# A minibinder against a nuclear transport factor 2 family protein

The starting design, an 85-residue helical minibinder, lay with helices 1 and 3 across the strands of its target, a nuclear transport factor 2 family protein from Bacteroidota. Its N-terminal loop also made contact.

Target sequence: MKQLIFLAALSIGLFSCNSGTTDKNKMENLAIAKKYMEAVETNNAAIMDSLLADNYMGYGPSVGDSINKADAISNWKHNAANLYESVKYTRHQNMALTVGEGEQADPGDWVSNWAYLTIKYKDGRGPVNVWVNAVYKIENGKIARSRTFYNEADVLRQLNYEMVPREDVK

Starting design: EKFDDFSDPEFLRLLEIMIEKLMEMYMENKDEFDEETQEELEKLFKRAMRLYKEAEEDGDEDTIMQLQWAMGQLLMMLQEAAEEQ

Here is the predicted structure of the unmutated complex.
Amino acid sequence: MKQLIFLAALSIGLFSCNSGTTDKNKMENLAIAKKYMEAVETNNAAIMDSLLADNYMGYGPSVGDSINKADAISNWKHNAANLYESVKYTRHQNMALTVGEGEQADPGDWVSNWAYLTIKYKDGRGPVNVWVNAVYKIENGKIARSRTFYNEADVLRQLNYEMVPREDVK
Amino acid sequence: EKFDDFSDPEFLRLLEIMIEKLMEMYMENKDEFDEETQEELEKLFKRAMRLYKEAEEDGDEDTIMQLQWAMGQLLMMLQEAAEEQ
Repeated sequence: MKQLIFLAALSIGLFSCNSGTTDKNKMENLAIAKKYMEAVETNNAAIMDSLLADNYMGYGPSVGDSINKADAISNWKHNAANLYESVKYTRHQNMALTVGEGEQADPGDWVSNWAYLTIKYKDGRGPVNVWVNAVYKIENGKIARSRTFYNEADVLRQLNYEMVPREDVK
Repeated sequence: EKFDDFSDPEFLRLLEIMIEKLMEMYMENKDEFDEETQEELEKLFKRAMRLYKEAEEDGDEDTIMQLQWAMGQLLMMLQEAAEEQ
């Protein structure tokens, strides 16, 4: 009962008469992000290509990390063919919002996803399990920008690497 | 610059807007949570706001990652309550 009331309250808010066009856009944007992550899971480069804008840039997880559309697709194809046995997102939490002018944030349509990512490796390493946040900017029905956050050191520790301080860092 | 993607004032403001939307979700449905869960969620919201203010001041990468993790925990708790129906 309480869980159904919670979901119904969210659904009513999204589908109210006063939020018509805005709610439809948010639902479409959520679907775009969902389809992109499904394309990653299924190694479907054609669908990834159709969902990323021509000027796409992805950022993170490390400061200074960036990747354009062609390299993003090529990297996933390479990893799916050579490194990953499987990639699975679970426990998705999604938030869609539209930022207007004057909010002191980049105006436009945004989707934020949090998910639990499980990667199994072809060479038998892993599995690696990591909590991931990916923030997408949606423009003209496509992903124009993403920012991805996860703990890279935690991934390496699960793969049996050890991080030690270098003497020259102290 | 190593921190310009994470310390972008427009991106940090986007994160604040997201926290505000999460708070709206919680407050509209507060009575659906038991008191222990309410206390845990409210502690996480306070932590998220503190982390946002710290990130706004210095753009520290670790602070921004902790903020993203806190927001993900908030969403997960709200979603898990809905999925247990």

Nothing was measured in a laboratory: every structure and every effect on binding came from computation. Each variant was built on and compared with the baseline, the best design so far. Mutations always refer to the binder.

## Helix 3 and the target's strands

The first variant was p.Glu61Asp/p.Gln68Lys/p.Leu75Gln. Glu61 had touched target Val63, Gln68 target Trp114, Asn133 and Phe149, and Leu75 target Gln93 and Trp114. The predicted effect on binding was strongly detrimental, and no reliable complex emerged. Charge or polarity near aromatic rings may have been costly, but no single mutation could be blamed.

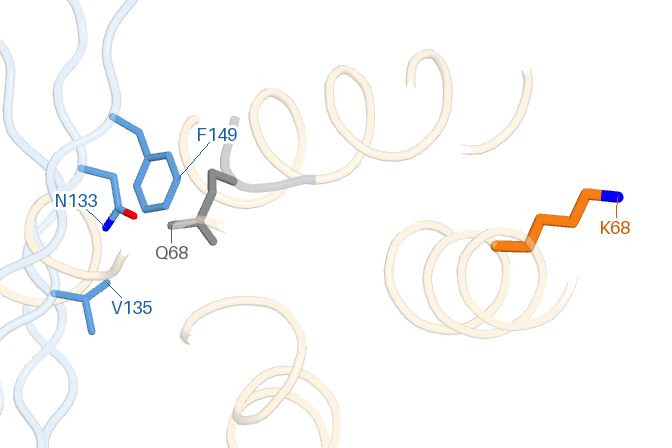
p.Gln68Lys overlaid on the earlier pose near target Asn133, Val135 and Phe149, with the old side chain gray, the new orange and target residues blue. These views use one predicted model apiece and draw its polar contacts as dashes; only those that persist from model to model count as bonds in the text.

In p.Gly72Ile, the original glycine had only grazed target Trp114 and Trp131. The variant's predicted affinity was maintained. Isoleucine packed against both rings, suggesting spare room but little reward for filling it.

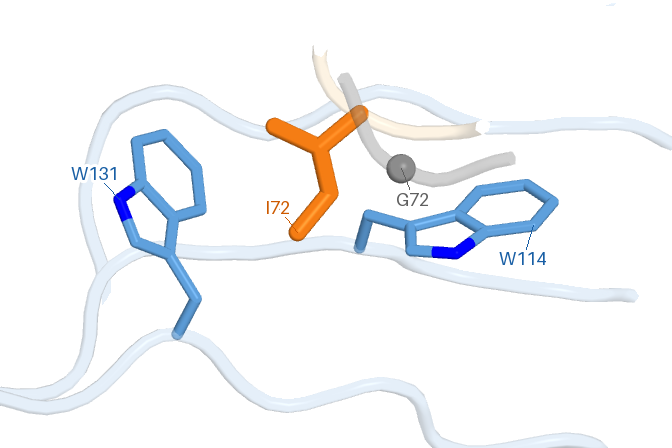
p.Gly72Ile beside target Trp114 and Trp131.

Leu78, shortened in p.Leu78Ala, had brushed the target's Phe6. In the computational screen, this mutation was predicted to weaken binding. Alanine brushed target Leu10 instead; such faint contacts did not explain the loss.

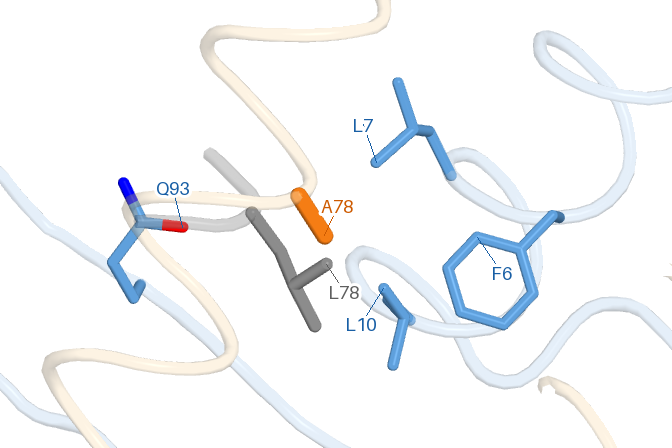
p.Leu78Ala with target Phe6, Leu7, Leu10 and Gln93.

## The middle of the interface

The p.Met18Gln mutation replaced a helix 1 side chain resting on target Met95, Leu97 and Ser112. The computed binding outlook was negative. The binder shifted, and glutamine left Leu97 while hydrogen-bonding to target Ser112, Trp114 and Asn133. Those bonds perhaps failed to repay the cost of stripping water from an amide.

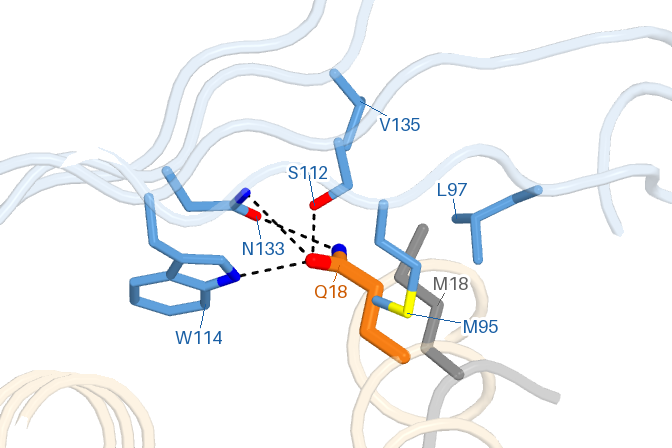
p.Met18Gln among target Met95, Leu97, Ser112, Trp114 and Asn133.

Next came p.Phe11Val/p.Leu14Tyr/p.Ala82Phe. Phe11 had contacted target Val135, Arg147 and Phe149, Leu14 target Trp110, and Ala82 target Phe6. The model suggested far lower affinity and could not place the binder with confidence. Shrinking one contact residue while enlarging two may have spoiled the fit.

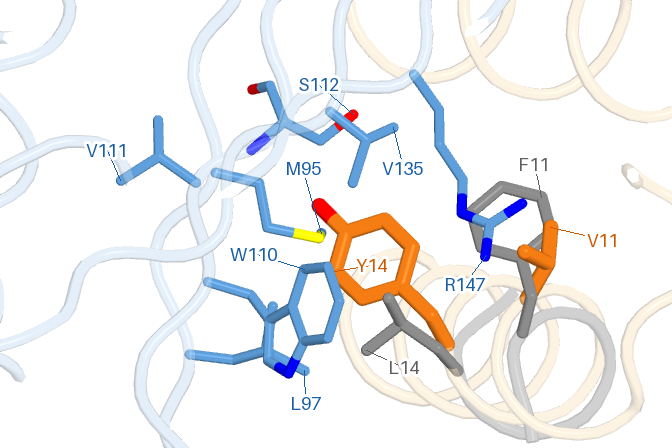
p.Phe11Val and p.Leu14Tyr overlaid on the earlier pose near target Trp110, Val135 and Arg147.

In p.Gln68Ile, the outgoing glutamine had touched target Phe149 and hydrogen-bonded to target Asn133, with a backbone-mediated bond to Trp114. The predicted effect on binding was strongly favorable, and this became the baseline. Isoleucine kept the backbone bond and packed against Asn133 and Phe149, while a shift brought binder Trp69 onto target Trp114 and Val132. This aromatic neighborhood apparently preferred hydrocarbon to a polar group, consistent with the earlier lysine-containing variant.

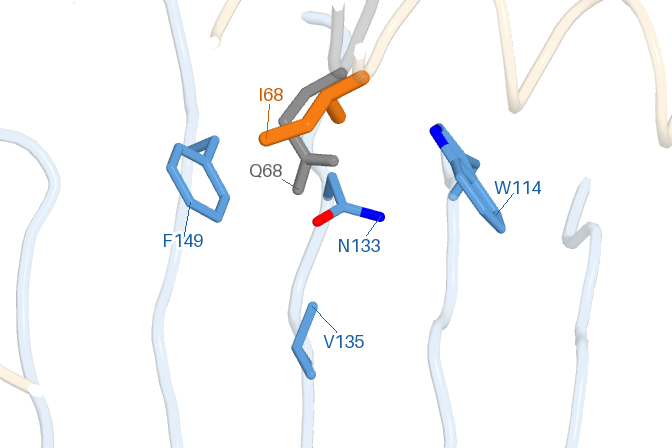
p.Gln68Ile with target Trp114, Asn133, Val135 and Phe149.

## The N-terminal loop and the two contact helices

Phe3, changed in p.Phe3Met, lay against target Tyr59, Trp110 and Arg147, with a backbone hydrogen bond to the last. The variant's predicted affinity was maintained. Methionine found no lasting contact, so this loop position seemed dispensable.

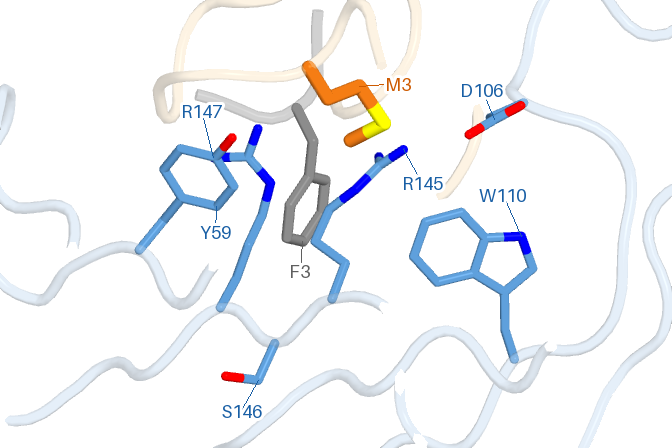
p.Phe3Met near target Tyr59, Trp110 and Arg147.

Before p.Met18Ile, the methionine reached target Met95, Leu97 and Trp114. The mutation was predicted to weaken binding. Isoleucine lost Met95, and the shifted binder's Trp69 left target Trp114 and Val132. Hydrophobicity alone seemed insufficient: methionine's flexible reach probably suited this setting better than a branched chain.

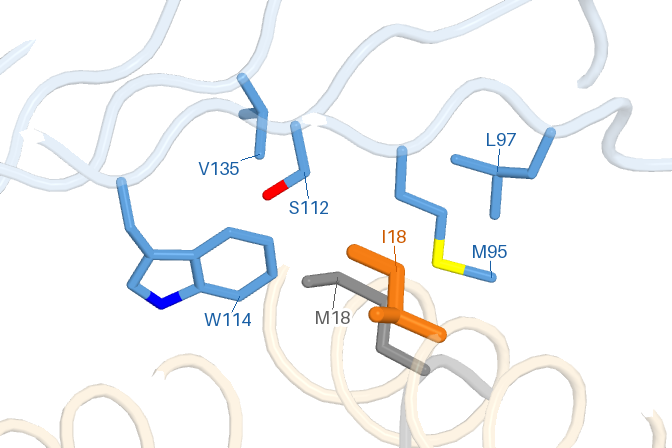
p.Met18Ile among target Met95, Leu97, Ser112 and Trp114.

The p.Asp4Glu/p.Leu14Met/p.Leu22Phe variant altered residues touching target Tyr59, Trp110 and Met95, respectively. Its computed binding outlook was strongly negative. With no dependable pose, the cause remained unclear, although even these chemically mild exchanges could have disturbed close packing.

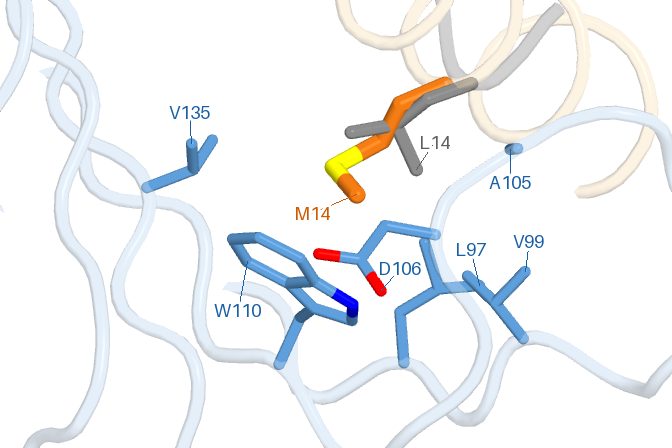
p.Leu14Met with target Leu97, Ala105, Trp110 and Val135.

In p.Phe11Tyr/p.Glu61Pro/p.Met71Gln, Phe11 had rested on target Arg147 and Phe149, Glu61 had skimmed target Pro61 and Val63, and Met71 had met target Trp114. The model suggested higher affinity, and all three were carried forward. In the shifted pose, Tyr11 kept its partners, added target Val135 and hydrogen-bonded to target Asn133. Pro61 of the binder grazed target Phe149, and Gln71 stayed on Trp114. Adding a hydroxyl while keeping the ring plausibly helped, but its share was not isolated.

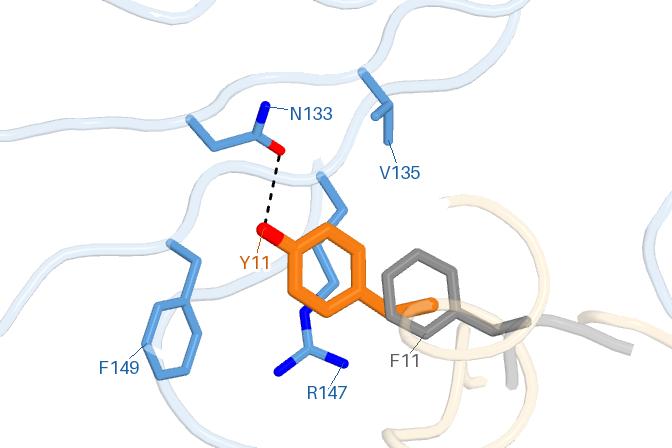
p.Phe11Tyr with target Asn133, Val135, Arg147 and Phe149.

The next variant was p.Phe6Tyr/p.Leu22Tyr/p.Leu75His. Binder Phe6 had nestled among target residues including Tyr59, Trp110, Val135 and Arg147; Leu22 touched target Met95, and Leu75 target Gln93 and Trp114. The predicted effect was strongly detrimental. The binder moved, leaving Tyr6 just brushing target Phe149, although Tyr22 kept Met95 and His75 hydrogen-bonded to the Gln93 backbone. Losing the loop's nonpolar seat may have mattered, as might either leucine replacement.

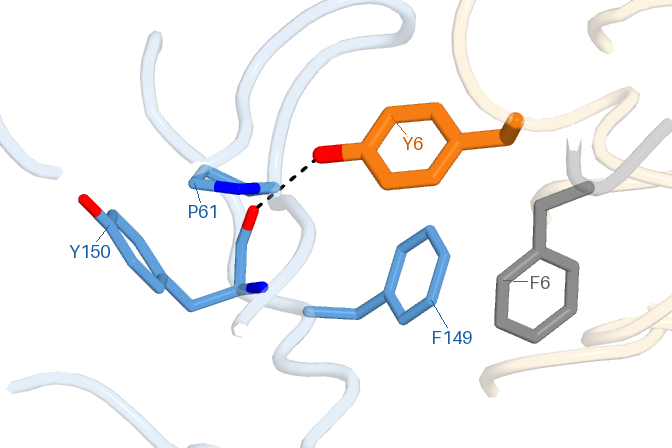
p.Phe6Tyr near target Pro61, Phe149 and Tyr150, with the old binder overlaid on the new pose.

## The rim and its neighbors

Met65, replaced in p.Met65Thr, had spread over target Trp131, Phe149, Tyr150 and Asn151. The variant's predicted affinity increased, making it the baseline. Threonine made only faint contact with Phe149 and Asn151, but binder Asp62 gained a hydrogen bond to Asn151, and binder Glu10 one to the target's Asp106 backbone. The smaller side chain may have let its neighbors settle.

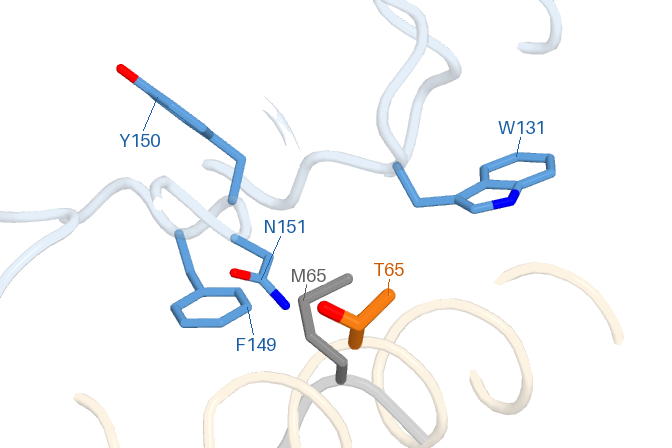
p.Met65Thr with target Trp131, Phe149, Tyr150 and Asn151.

In p.Met18Ile/p.Arg47Leu/p.Ile64Val, Met18 had touched target Met95, Ser112, Trp114 and Val135, Ile64 had touched target Phe149, and Arg47 had no regular partner. The combination was predicted to leave binding about unchanged. Ile18 kept only Trp114, Val64 kept Phe149, and Leu47 made no steady contact. The earlier penalty for Ile18 thus seemed to depend on context, either the baseline or the accompanying mutations.

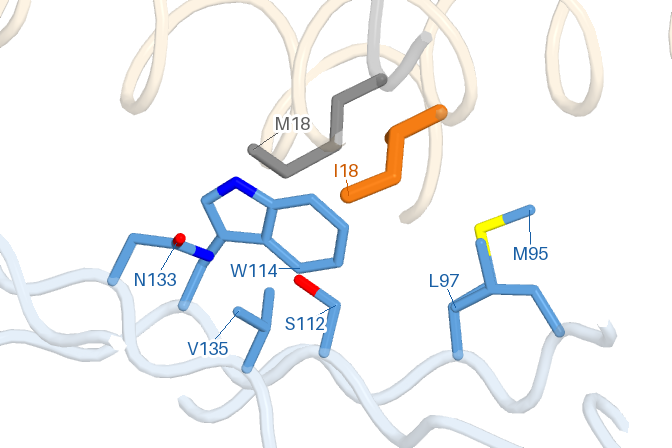
p.Met18Ile near target Met95, Ser112, Trp114 and Val135.

The p.Ile17Val mutation trimmed a side chain lying on target Val99. The computed binding outlook was neutral. Valine only skimmed that area, while binder Lys21 gained a hydrogen bond to the target's Thr98 backbone, perhaps compensating.

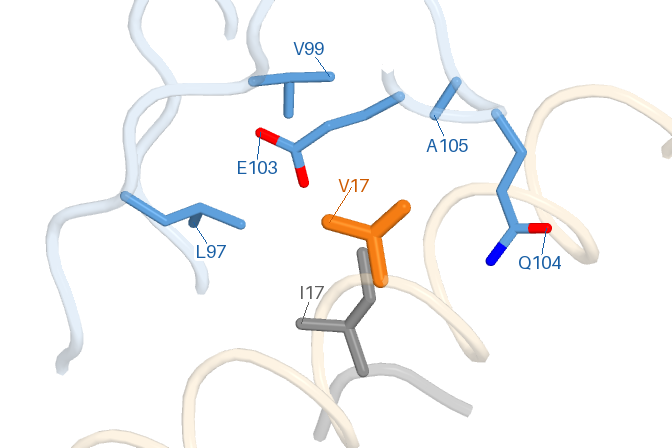
p.Ile17Val with target Leu97, Val99 and Glu103.

In p.Asp4Gln/p.Glu10Lys/p.Gly72Phe, Asp4 had lacked a stable partner and Gly72 had grazed target Gln93 and Trp114. Glu10 had formed salt bridges with target Arg145 and Arg147, despite sitting near target Asp106. The model suggested lower affinity. The pose shifted: Gln4 reached target Glu152, Phe72 packed on target Arg91, Gln93, Trp114 and Trp131, and Lys10 faced Arg147. Trading attraction for repulsion was a likely cause, though the bulky Phe72 could have contributed.

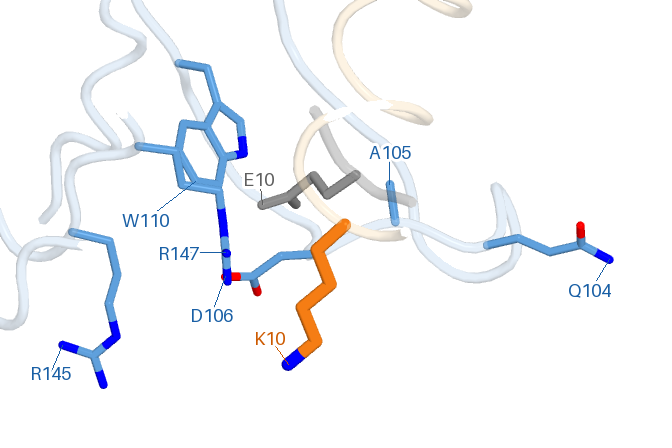
p.Glu10Lys near target Asp106, Arg145 and Arg147.

Trp69, changed in p.Trp69Tyr, lay against target Trp131. The predicted effect on binding was neutral. Tyrosine kept the contact, suggesting that a smaller aromatic ring sufficed.

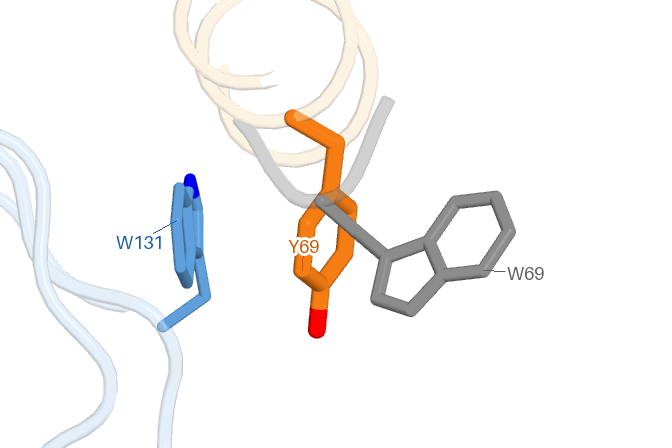
p.Trp69Tyr beside target Trp131.

In p.Gln79Lys, the glutamine had lightly touched target Gln93 and Asn94. The variant's predicted affinity was maintained. Lysine touched them just as lightly, probably leaving its charge in water.

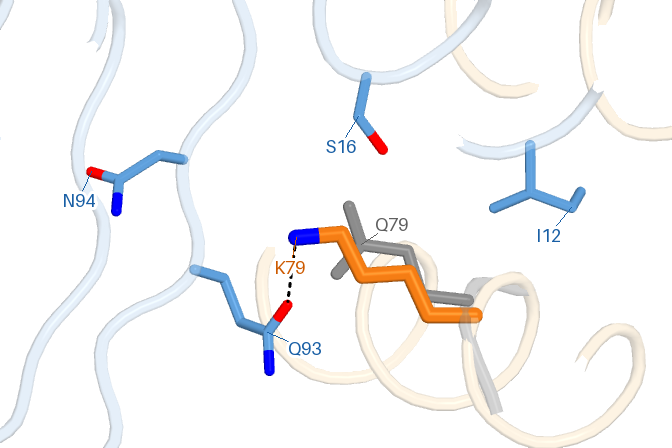
p.Gln79Lys near target Gln93 and Asn94, with the old binder overlaid on the new pose.

Asp4, replaced in p.Asp4Gly, had no persistent target contact. The mutation was predicted to leave binding unchanged. Glycine made none either, as might be expected at a loose loop position.

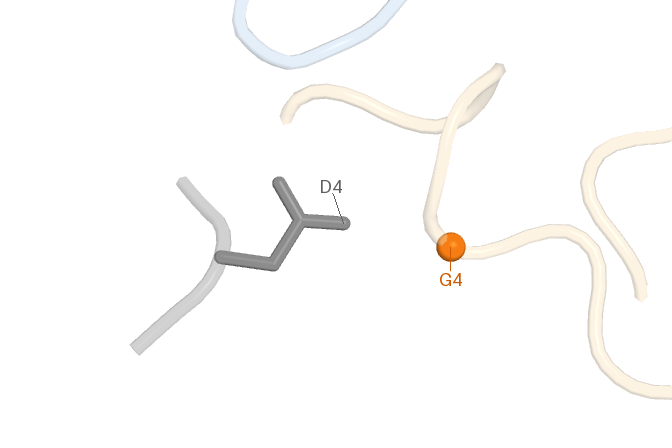
p.Asp4Gly, with the old binder overlaid on the new pose and no target residue close enough to draw.

## The interface as a whole

The best design was p.Phe11Tyr/p.Glu61Pro/p.Met65Thr/p.Gln68Ile/p.Met71Gln. Its interface was modelled with confidence, and it was predicted to bind far better than the starting design.

Final design: EKFDDFSDPEYLRLLEIMIEKLMEMYMENKDEFDEETQEELEKLFKRAMRLYKEAEEDGDPDTITQLIWAQGQLLMMLQEAAEEQ

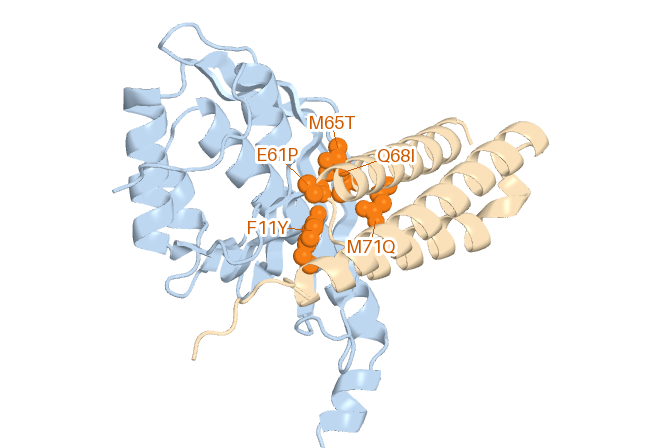
The final complex, with the target pale blue, the binder pale orange and the changed side chains as orange spheres.

The predictions favored nonpolar packing across the target's strands. The clearest preference was for isoleucine at binder position 68, against target Trp131, Val132, Asn133 and Phe149. Methionine was the safest choice at 18, over target Met95 and Trp114. Position 65 did better with a small threonine, and 69 accepted either aromatic tried. The seemingly modest contact of Leu78 was also worth keeping.

Evidence from combined mutations was less certain. It favored Tyr11 reaching target Asn133, together with Pro61 and Gln71, an acidic residue at 10 facing target Arg145 and Arg147, and retaining binder Phe6, Leu14, Leu22 and Leu75. Binder positions 3, 4, 17 and 79 tolerated the single mutations tried.

The predictions argued against polar side chains at 18 and 68, probably against positive charge at 10, and against assuming that more hydrogen bonds or more bulk would improve the fit.